User: I want to understand the surface this binder covers on its target, a globin from Blepharisma stoltei, and which mutations make the binder better there.
Target sequence: MLYRYGNIEFWNHAIVILHEKLRSDPTLRHYFERRTPSEVQSINFAILKAGLGYADDNYEEVLKYAHQDRGITQDHMTRFITYLRQTLYEVGIEPEDINIIIGRISEYTPYIVDE
Starting binder, 67 residues: SRRARELFELMMYTIAAFRKFARDVREEMEEEGASEEEIREMLEDLEEYFRDNVRSFLSEIAEAAKQ

Here is the predicted structure of the unmutated complex.
């Protein structure tokens, strides 16, 4: 799937669009305000790996770093998934592939949601 | 500093995650019949992306250590 739509630059662009949507949501915005550029890039890379099916133990540690003990609720996760789906649609990813990506990322909800 | 240690640990997890990602991408491309040239180009793009991330981490860690 990675190279079906182009290279890493295509997927990085999709993540930029996603973050613009996330930063515009008052409920989610504060999770992103104190991250360094390298932290954001590393978290984005972990999200990309998960959605493309390349998860591993190191990815879990990045997700824990990003989200553990931050008060992330199921509502926050639902909003994130909504924005992710919109982003994938906007950049031209096929509906079948969108569903695959969303399904994979949803499997990591226990590592993200504190409740 | 605590912040520098946190950034260093994240960088180390990121390095390990990238190394596995690169192996998995190569294996998948080989299984799908991609040419060695296509694989090389993809891995070079990934390596450039990753190298930039590590370089930036090192700069941030050095800055955090001054505090």
């Amino acid at each position: 799937m990675l190279y079906r739509y182009g290279n890493i630059e295509f997927w990085n662009h999709a993540i930029v669009i996603l973050h613009e949507k996330l930063r515009s949501d008052p409920t989610l915005r504060h999770y992103f305000e104190r991250r360094t550029p390298s932290e954001v890039q590393s978290i984005n890379f972990a999200i990309l790996k998960a959605g493309l099916g390349y998860a591993d133990d190191n990815y879990e540690e990045v997700l824990k770093y990003a989200h553990q003990d931050r008060g992330i609720t199921q509502d926050h996760m639902t909003r994130f998934i909504t924005y992710l789906r919109q982003t994938l649609y906007e950049v031209g990813i096929e509906p079948e592939d969108i569903n695959i990506i969303i399904g994979r990322i949803s499997e990591y909800t226990p590592y993200i949601v504190d409740e | 500093s605590r912040r520098a240690r946190e950034l260093f640990e994240l960088m180390m997890y990121t390095i390990a995650a990238f190394r596995k990602f690169a192996r998995d991408v190569r294996e998948e491309m080989e299984e799908e019949g991609a040419s060695e040239e296509e694989i090389r180009e993809m891995l070079e793009d990934l390596e450039e992306y990753f190298r930039d991330n590590v370089r930036s981490f090192l700069s941030e860690i050095a800055e955090a250590a001054k505090q």
What does that surface look like?

Reply: It mixes greasy and polar patches. The target offers Leu2, Tyr3, Ile8, Phe45 and Tyr54 for packing, with Ser38, Glu39, Gln41 and Ser42 as a polar stretch beside them. Two binder helices cover it. Helix 1 runs from Arg3, which forms a salt bridge with target Glu39, to Met29, which sits on target Tyr3. Helix 2 runs from Leu46, on target Ile8, to Glu60, which hydrogen-bonds to target Thr36 and Ser38. Everything here about structure and binding is computed from models; none of it has been measured.

User: The first candidate changes three residues of helix 1: A17T, F21Y and D24V. Do they improve complementarity at the interface with the target?

Reply: In the parent, Ala17 bonds to target Lys49 through its backbone, Phe21 packs on Phe45, Lys49 and Tyr54, and Asp24 rests on Tyr54. No, binding is predicted to worsen, so the parent stays. The model can't place this variant reliably, so there are no new contacts to compare. One possible reason is that F21Y puts a polar hydroxyl into a largely greasy contact, but the three mutations can't be separated.

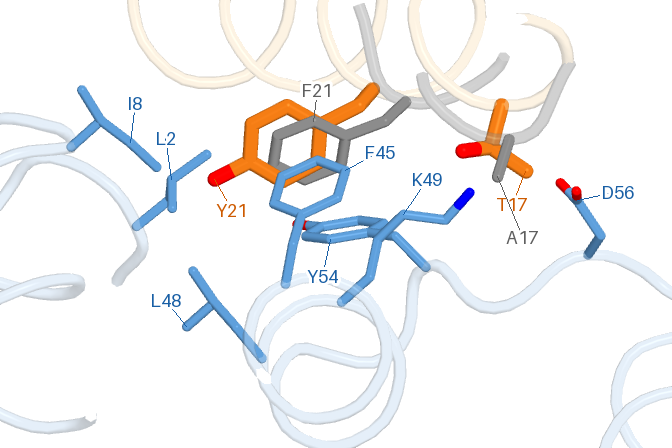
Close-up of F21Y and A17T near target Phe45, Lys49 and Tyr54, with old side chains in gray, new ones in orange and target residues in blue. In every panel, a dashed line is a polar contact in that particular model; the description keeps to bonds found in a majority of the models.

User: Another candidate combines T14D on helix 1 with M42Q and E60D on helix 2. Is binding impaired?

Reply: Thr14 hydrogen-bonds to target Ser42. Met42 only grazes Tyr3, Gly6 and Asn7, while Glu60 bonds to Thr36 and Ser38. Not at all; the model expects better binding, and all three mutations carry forward. Asp14 and Asp60 keep the hydrogen bonds of the residues they replace. The clearest change is at Gln42, which now packs on Tyr3 and Asn7 and bonds to the backbone of Gly6. A polar side chain probably suits that spot better than methionine, though the gain belongs to the trio.

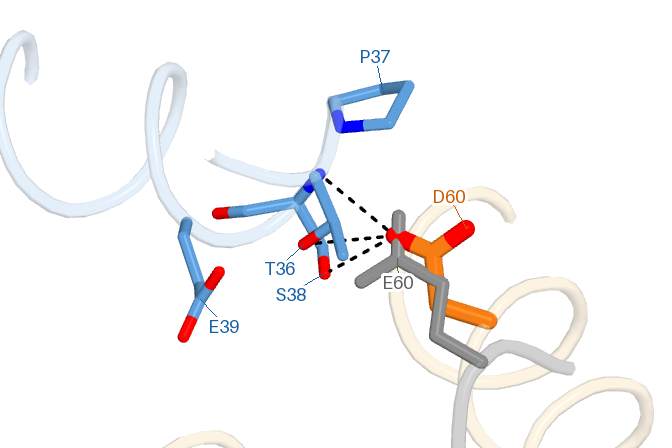
Close-up of E60D beside target Thr36, Pro37 and Ser38.

User: From that new parent, take L10K, D45L and D60L. After these mutations, does binding to the target go down?

Reply: Leu10 packs on target Ser42, Asp45 hydrogen-bonds to Asn7, and Asp60 bonds to Thr36 and Ser38. Yes, it is predicted to go down, and by a lot; the parent stays. The variant has no trustworthy modelled interface to inspect. A likely factor is that leucine side chains can't hydrogen-bond, so neither acid's polar role could be filled.

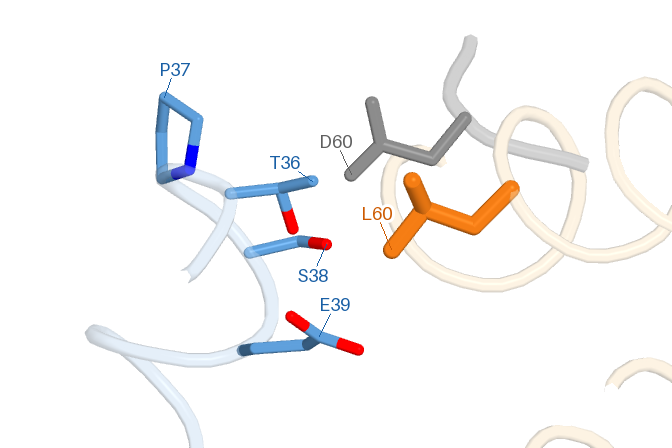
Close-up of D60L beside target Thr36, Pro37 and Ser38.

User: Then F18I and K20R on helix 1, with D52G on helix 2. Is this variant a weaker or stronger partner for the target?

Reply: Phe18 packs on target Phe45, Lys20 lies against Asp56, and Asp52 hardly reaches Gln41. Weaker, by prediction, so the parent is kept. Yet the contacts look healthy: Ile18 still packs on Phe45, and Arg20 forms a salt bridge with Asp56. They don't explain the loss. Glycine tends to loosen helices, so D52G may carry a cost that a contact list wouldn't show.

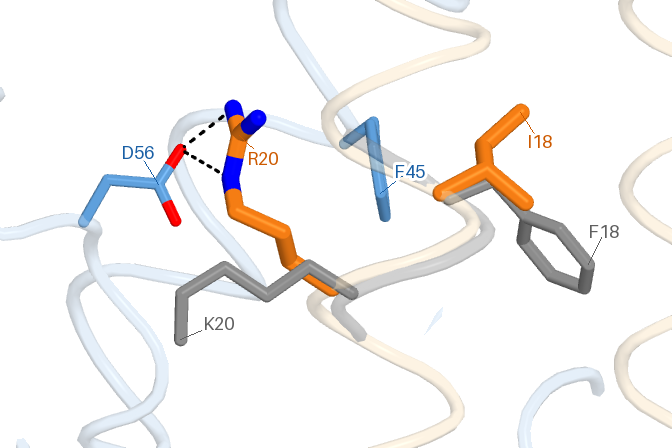
Close-up of K20R and F18I near target Asp56 and Phe45.

User: What about D14M and E28M, both on helix 1? Do they improve complementarity with the target?

Reply: Asp14 hydrogen-bonds to target Ser42, and Glu28 both bonds to and packs on Tyr54. No, binding is predicted to worsen greatly, and neither mutation is kept. The model gives no dependable placement for the new methionines. Methionine can't replace the hydrogen bonds of an acid, which plausibly hurts at both positions.

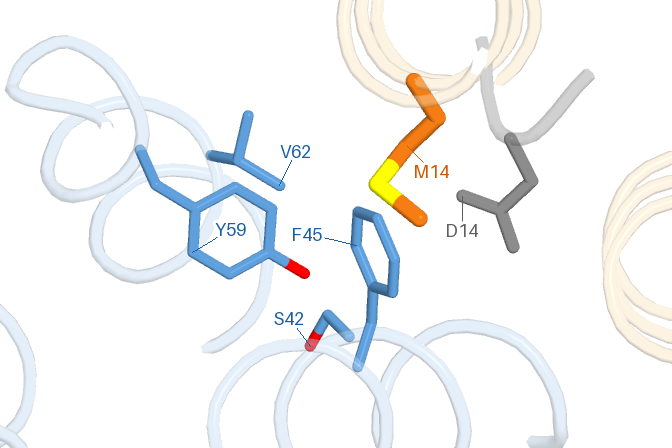
Close-up of D14M near target Ser42 and Phe45.

User: The next set is F18L and K20L on helix 1, plus Y49D on helix 2. Is binding impaired?

Reply: Phe18 packs on target Phe45, Lys20 on Asp56, and Tyr49 on Ile8 and Asn12. Yes, severely impaired according to the model, and the parent is unchanged. Again the interface can't be modelled with confidence. Y49D would swap a broad aromatic ring for a small charged group next to greasy Ile8, a likely contributor, though not an isolated one.

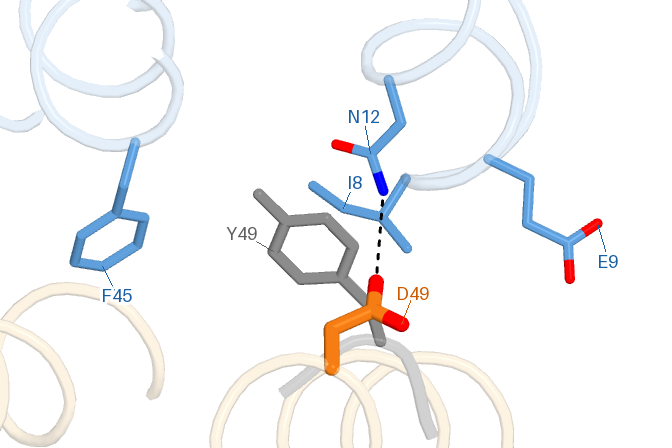
Close-up of Y49D near target Ile8, Asn12 and Phe45.

User: Now two helix 2 mutations, D45S and S56T. Does binding to the target go down after them?

Reply: Asp45 hydrogen-bonds to and packs on target Asn7, while Ser56 packs on Ser38 and bonds to its backbone. No, it is predicted to go up instead, and both mutations join the parent. Ser45 still packs on Asn7 but without the hydrogen bond. Thr56 gives up its bond to the Ser38 backbone, yet packs on Pro37, Ser38 and Gln41. Threonine's extra methyl group may account for that broader contact; which mutation helps more is unknown.

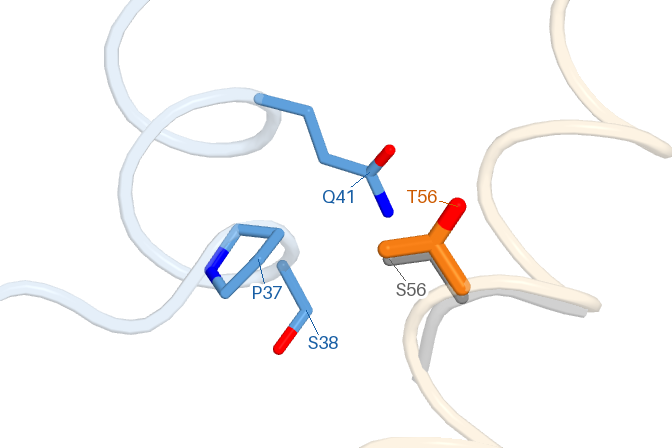
Close-up of S56T beside target Pro37, Ser38 and Gln41.

User: Consider R3Y, F18V and E32R, all on helix 1. Is this a weaker or stronger partner?

Reply: Arg3 holds its salt bridge with target Glu39, Phe18 packs on Phe45, and Glu32 hydrogen-bonds to the target's Tyr3. Much weaker, the prediction says, so the parent stands. No reliable contacts come out of the model. Tyrosine carries no positive charge to pair with Glu39, so losing that salt bridge is a reasonable suspect among the three.

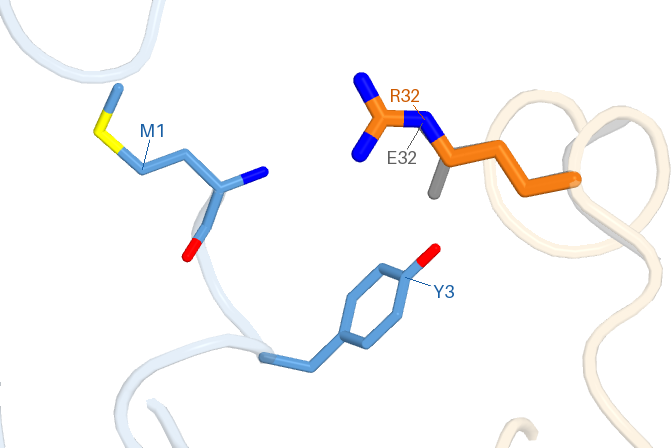
Close-up of E32R near target Met1 and Tyr3, with the variant laid onto the earlier design's pose.

User: Next, E28Y and M29H at the far end of helix 1, with L46W on helix 2. Do they improve the fit to the target?

Reply: Glu28 bonds to and packs on target Tyr54, Met29 packs on Tyr3, and Leu46 packs on Ile8. No, binding is predicted to worsen by a wide margin; none of the three is kept. The model doesn't settle on a clear arrangement. Tryptophan is far bulkier than leucine and may not fit against Ile8, but the other two changes could matter as much.

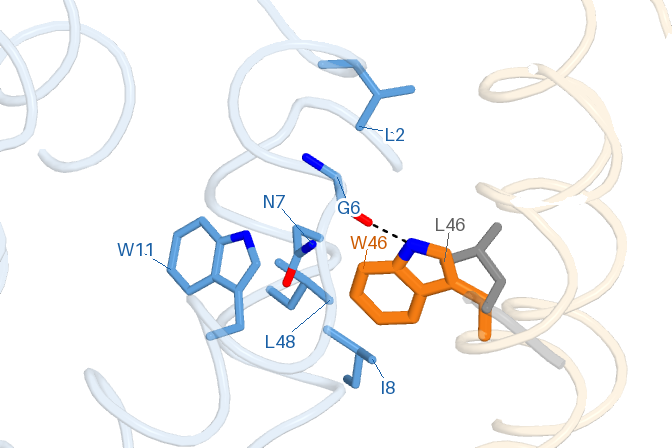
Close-up of L46W near target Leu2, Ile8 and Leu48.

User: And the neighbors A17I and F18V on helix 1: is binding impaired?

Reply: Ala17 makes only slight contact with target Phe45 and Lys49, and Phe18 packs on Phe45. Yes, strongly impaired in the prediction, and the parent is retained. This happens even though Ile17 now packs on both Phe45 and Lys49 and Val18 still packs on Phe45. More contact isn't automatically better: bulky isoleucine may crowd a tight spot, though F18V came along with it.

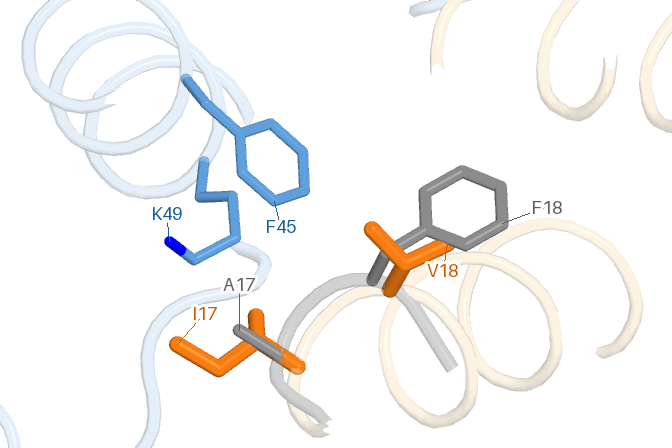
Close-up of A17I and F18V near target Phe45 and Lys49.

User: Position 17 again, this time with A17S as the only mutation. Does binding go down?

Reply: The parent's Ala17 has the same slight contact with target Phe45 and Lys49. No, it is predicted to go up, and A17S carries forward. Ser17 hydrogen-bonds to Lys49 and Asp56, and the binder's Tyr13 gains hydrogen bonds to Asp56 and Asn58. Glu28 stops packing on Tyr54, a small price. Serine is small and polar, which probably lets it bond here without much added bulk. Since nothing else changed, the gain belongs to this mutation.

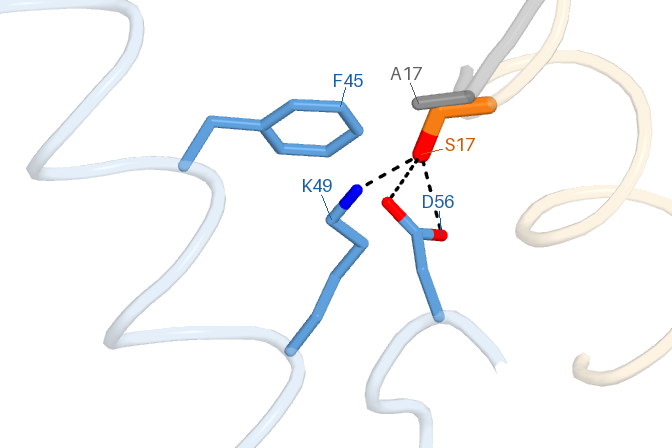
Close-up of A17S beside target Lys49 and Asp56.

User: On helix 2, the candidate S45E, Y49F and D60E. Weaker or stronger partner?

Reply: Ser45 packs on target Asn7, Tyr49 on Ile8, Asn12 and Phe45, and Asp60 bonds to Ser38. Much weaker, it is predicted, so the parent remains. Glu45 gains a hydrogen bond to Asn7, and Glu60 bonds to Thr36 as well as Ser38. Phe49, however, loses its contact with Phe45, and Phe18 does too. The listed contacts don't account for so large a drop, and no single mutation can be blamed.

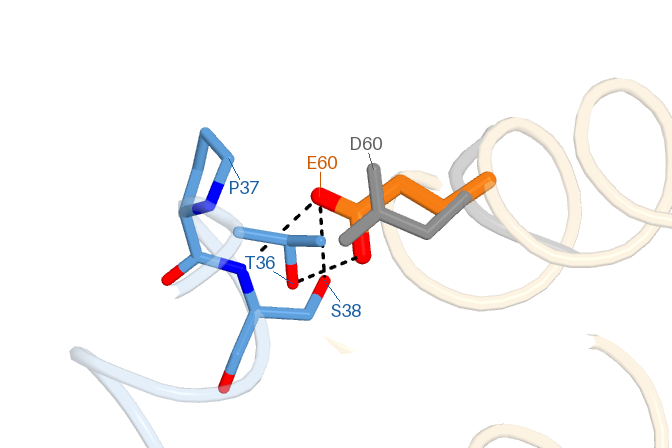
Close-up of D60E beside target Thr36, Pro37 and Ser38.

User: Try A34L in the loop between the helices, with E48R and N53M on helix 2. Do these improve complementarity?

Reply: Ala34 and Glu48 have no steady contact with the target, while Asn53 packs on Gln41 and bonds to it through its backbone. Yes, binding is predicted to improve, and all three join the parent. Leu34 packs on target Tyr3, Arg48 forms a salt bridge with Glu9, and Met53 keeps both links to Gln41. Placing a positive charge opposite Glu9 is probably helpful, but the three were tested only together.

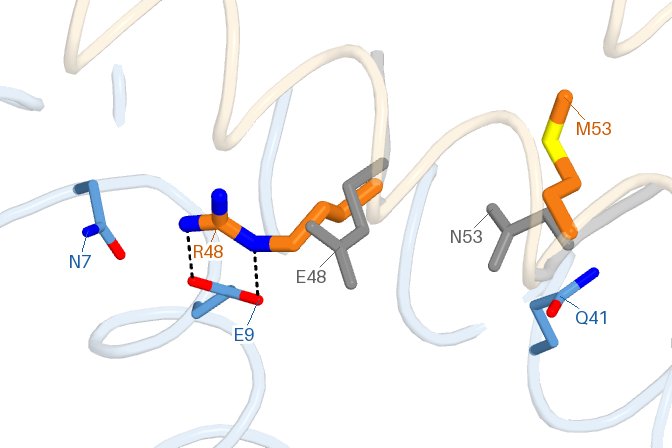
Close-up of N53M and E48R near target Gln41 and Glu9.

User: A single mutation on helix 2, F57I: is binding impaired?

Reply: Phe57 packs on target Ser38. Yes, impaired by prediction, and phenylalanine stays. Ile57 still packs on Ser38; nearby, Leu7 loses its contact with Glu39 while Leu10 gains one. As the only change, F57I owns this loss. Isoleucine lacks the broad aromatic ring, which may be what position 57 needs.

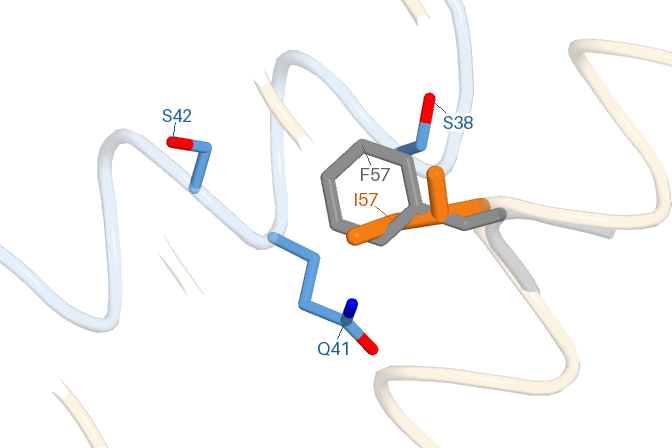
Close-up of F57I near target Ser38, Gln41 and Ser42.

User: F57Q is paired with V25M on helix 1. Does binding to the target go down?

Reply: Val25 packs on target Leu2 and Tyr54, and Phe57 on Ser38. Yes, far down in the prediction, so the parent holds. Met25 keeps Leu2 but loses Tyr54. Gln57 still touches Ser38, while Met53 loses its backbone bond to Gln41. Glutamine also lacks an aromatic ring, in line with the F57I result, though V25M may share the blame.

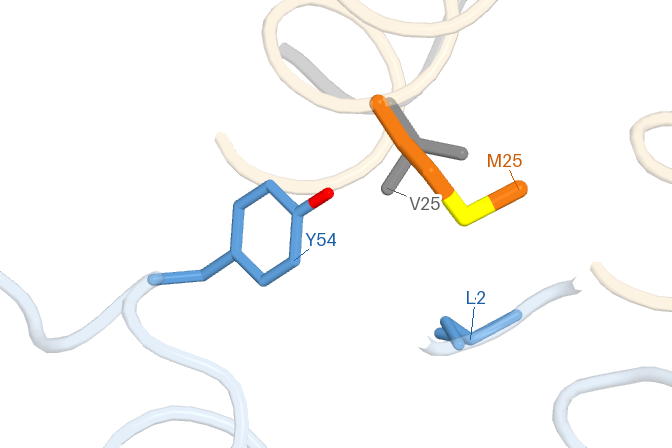
Close-up of V25M near target Leu2 and Tyr54.

User: In the loop, L34V alone. Weaker or stronger partner?

Reply: Leu34 packs on target Tyr3. Apparently neither: predicted binding is about the same, and the parent keeps leucine. Val34 also packs on Tyr3, although Glu28 and Glu32 lose their packing on Tyr54 and Tyr3. Both side chains are greasy and similar in size, which probably explains the tie.

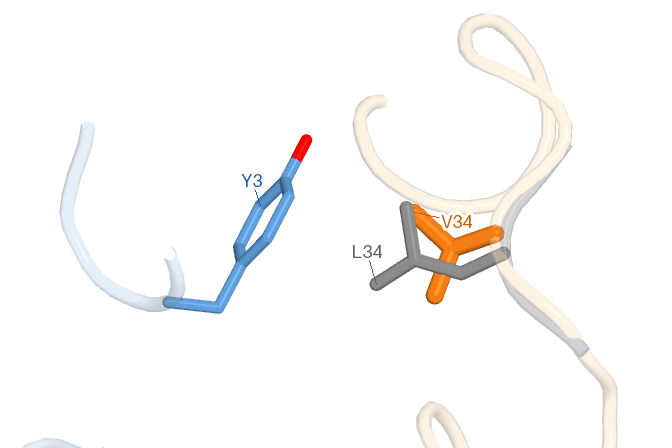
Close-up of L34V beside target Tyr3.

User: Then M29W on helix 1 with L46I and D60R on helix 2. Do they improve the match with the target?

Reply: Met29 packs on target Tyr3, Leu46 on Ile8, and Asp60 hydrogen-bonds to Thr36 and Ser38. No, binding is predicted to worsen sharply, and the parent is unchanged. Trp29 reaches Leu2 as well as Tyr3, and Ile46 still packs on Ile8. Arg60 merely skims Thr36, Pro37 and Ser38. The lost hydrogen bonds at position 60 are a likely part of the cost, not a proven whole.

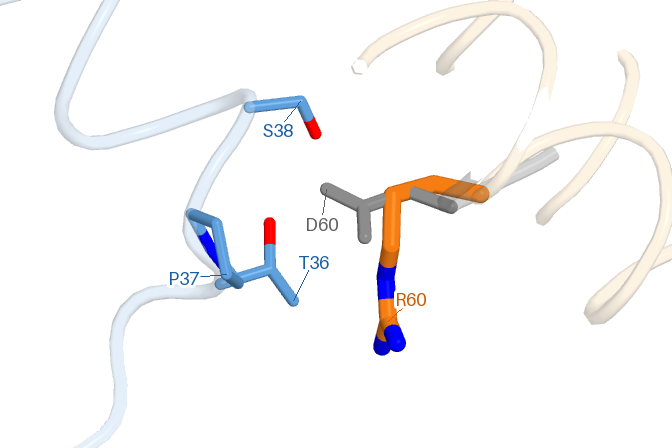
Close-up of D60R beside target Thr36, Pro37 and Ser38.

User: And D14E with F18W on helix 1: is binding impaired?

Reply: Asp14 hydrogen-bonds to target Ser42, and Phe18 packs on Phe45. Yes, impaired in the prediction, and neither is adopted. Glu14 keeps the bond to Ser42 and packs on it too, and Trp18 stays on Phe45. But Leu10 loses Ser42, Tyr13 loses Asn58, and Met53 loses its backbone bond to Gln41. Both new side chains are larger, so they may disturb their neighbors.

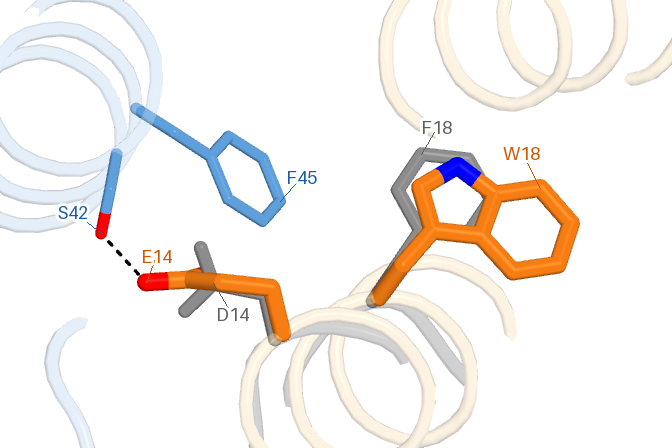
Close-up of D14E and F18W near target Ser42 and Phe45.

User: Which design is best overall, then?

Reply: The parent that carries T14D, A17S, A34L, M42Q, D45S, E48R, N53M, S56T and E60D. It is predicted to bind far better than the start, through a confidently modelled interface.
Final design: SRRARELFELMMYDIASFRKFARDVREEMEEEGLSEEEIREQLESLERYFRDMVRTFLSDIAEAAKQ

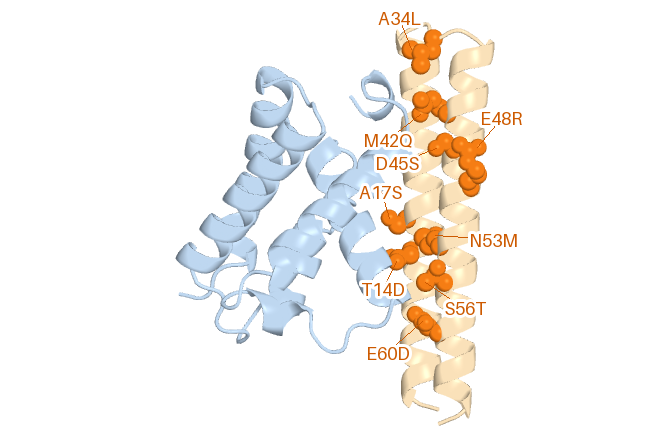
The whole final complex, with the target in pale blue, the binder in pale orange and the side chains that differ from the start as orange spheres.

User: So what does this target want from a binder?

Reply: The predictions favor a greasy core with precise polar contacts around it. On helix 1, Phe18 and Phe21 cover target Phe45; every replacement tried at either position came in a losing set, though never alone. Position 17 favors small, polar serine, the best supported choice, while sets with threonine or isoleucine there lost. Aspartate at 14 suits Ser42, Arg3 pairs with Glu39, and Glu28 serves Tyr54.

On helix 2, Leu46 and Tyr49 cover Ile8, and sets that changed them did badly. Position 57 favors phenylalanine, since isoleucine alone was worse. Position 60 favors aspartate for Thr36 and Ser38; leucine, arginine and even glutamate appeared there in sets that lost heavily, although the starting glutamate made similar bonds. Arg48 facing Glu9 and Gln42 at Gly6 look useful, but each arrived in a group. In the loop, position 34 accepts leucine or valine against Tyr3.

What the predictions advise against is trading bonded acids for greasy residues, adding bulk at position 17, or trusting contact gains alone: several losing variants kept or even added contacts.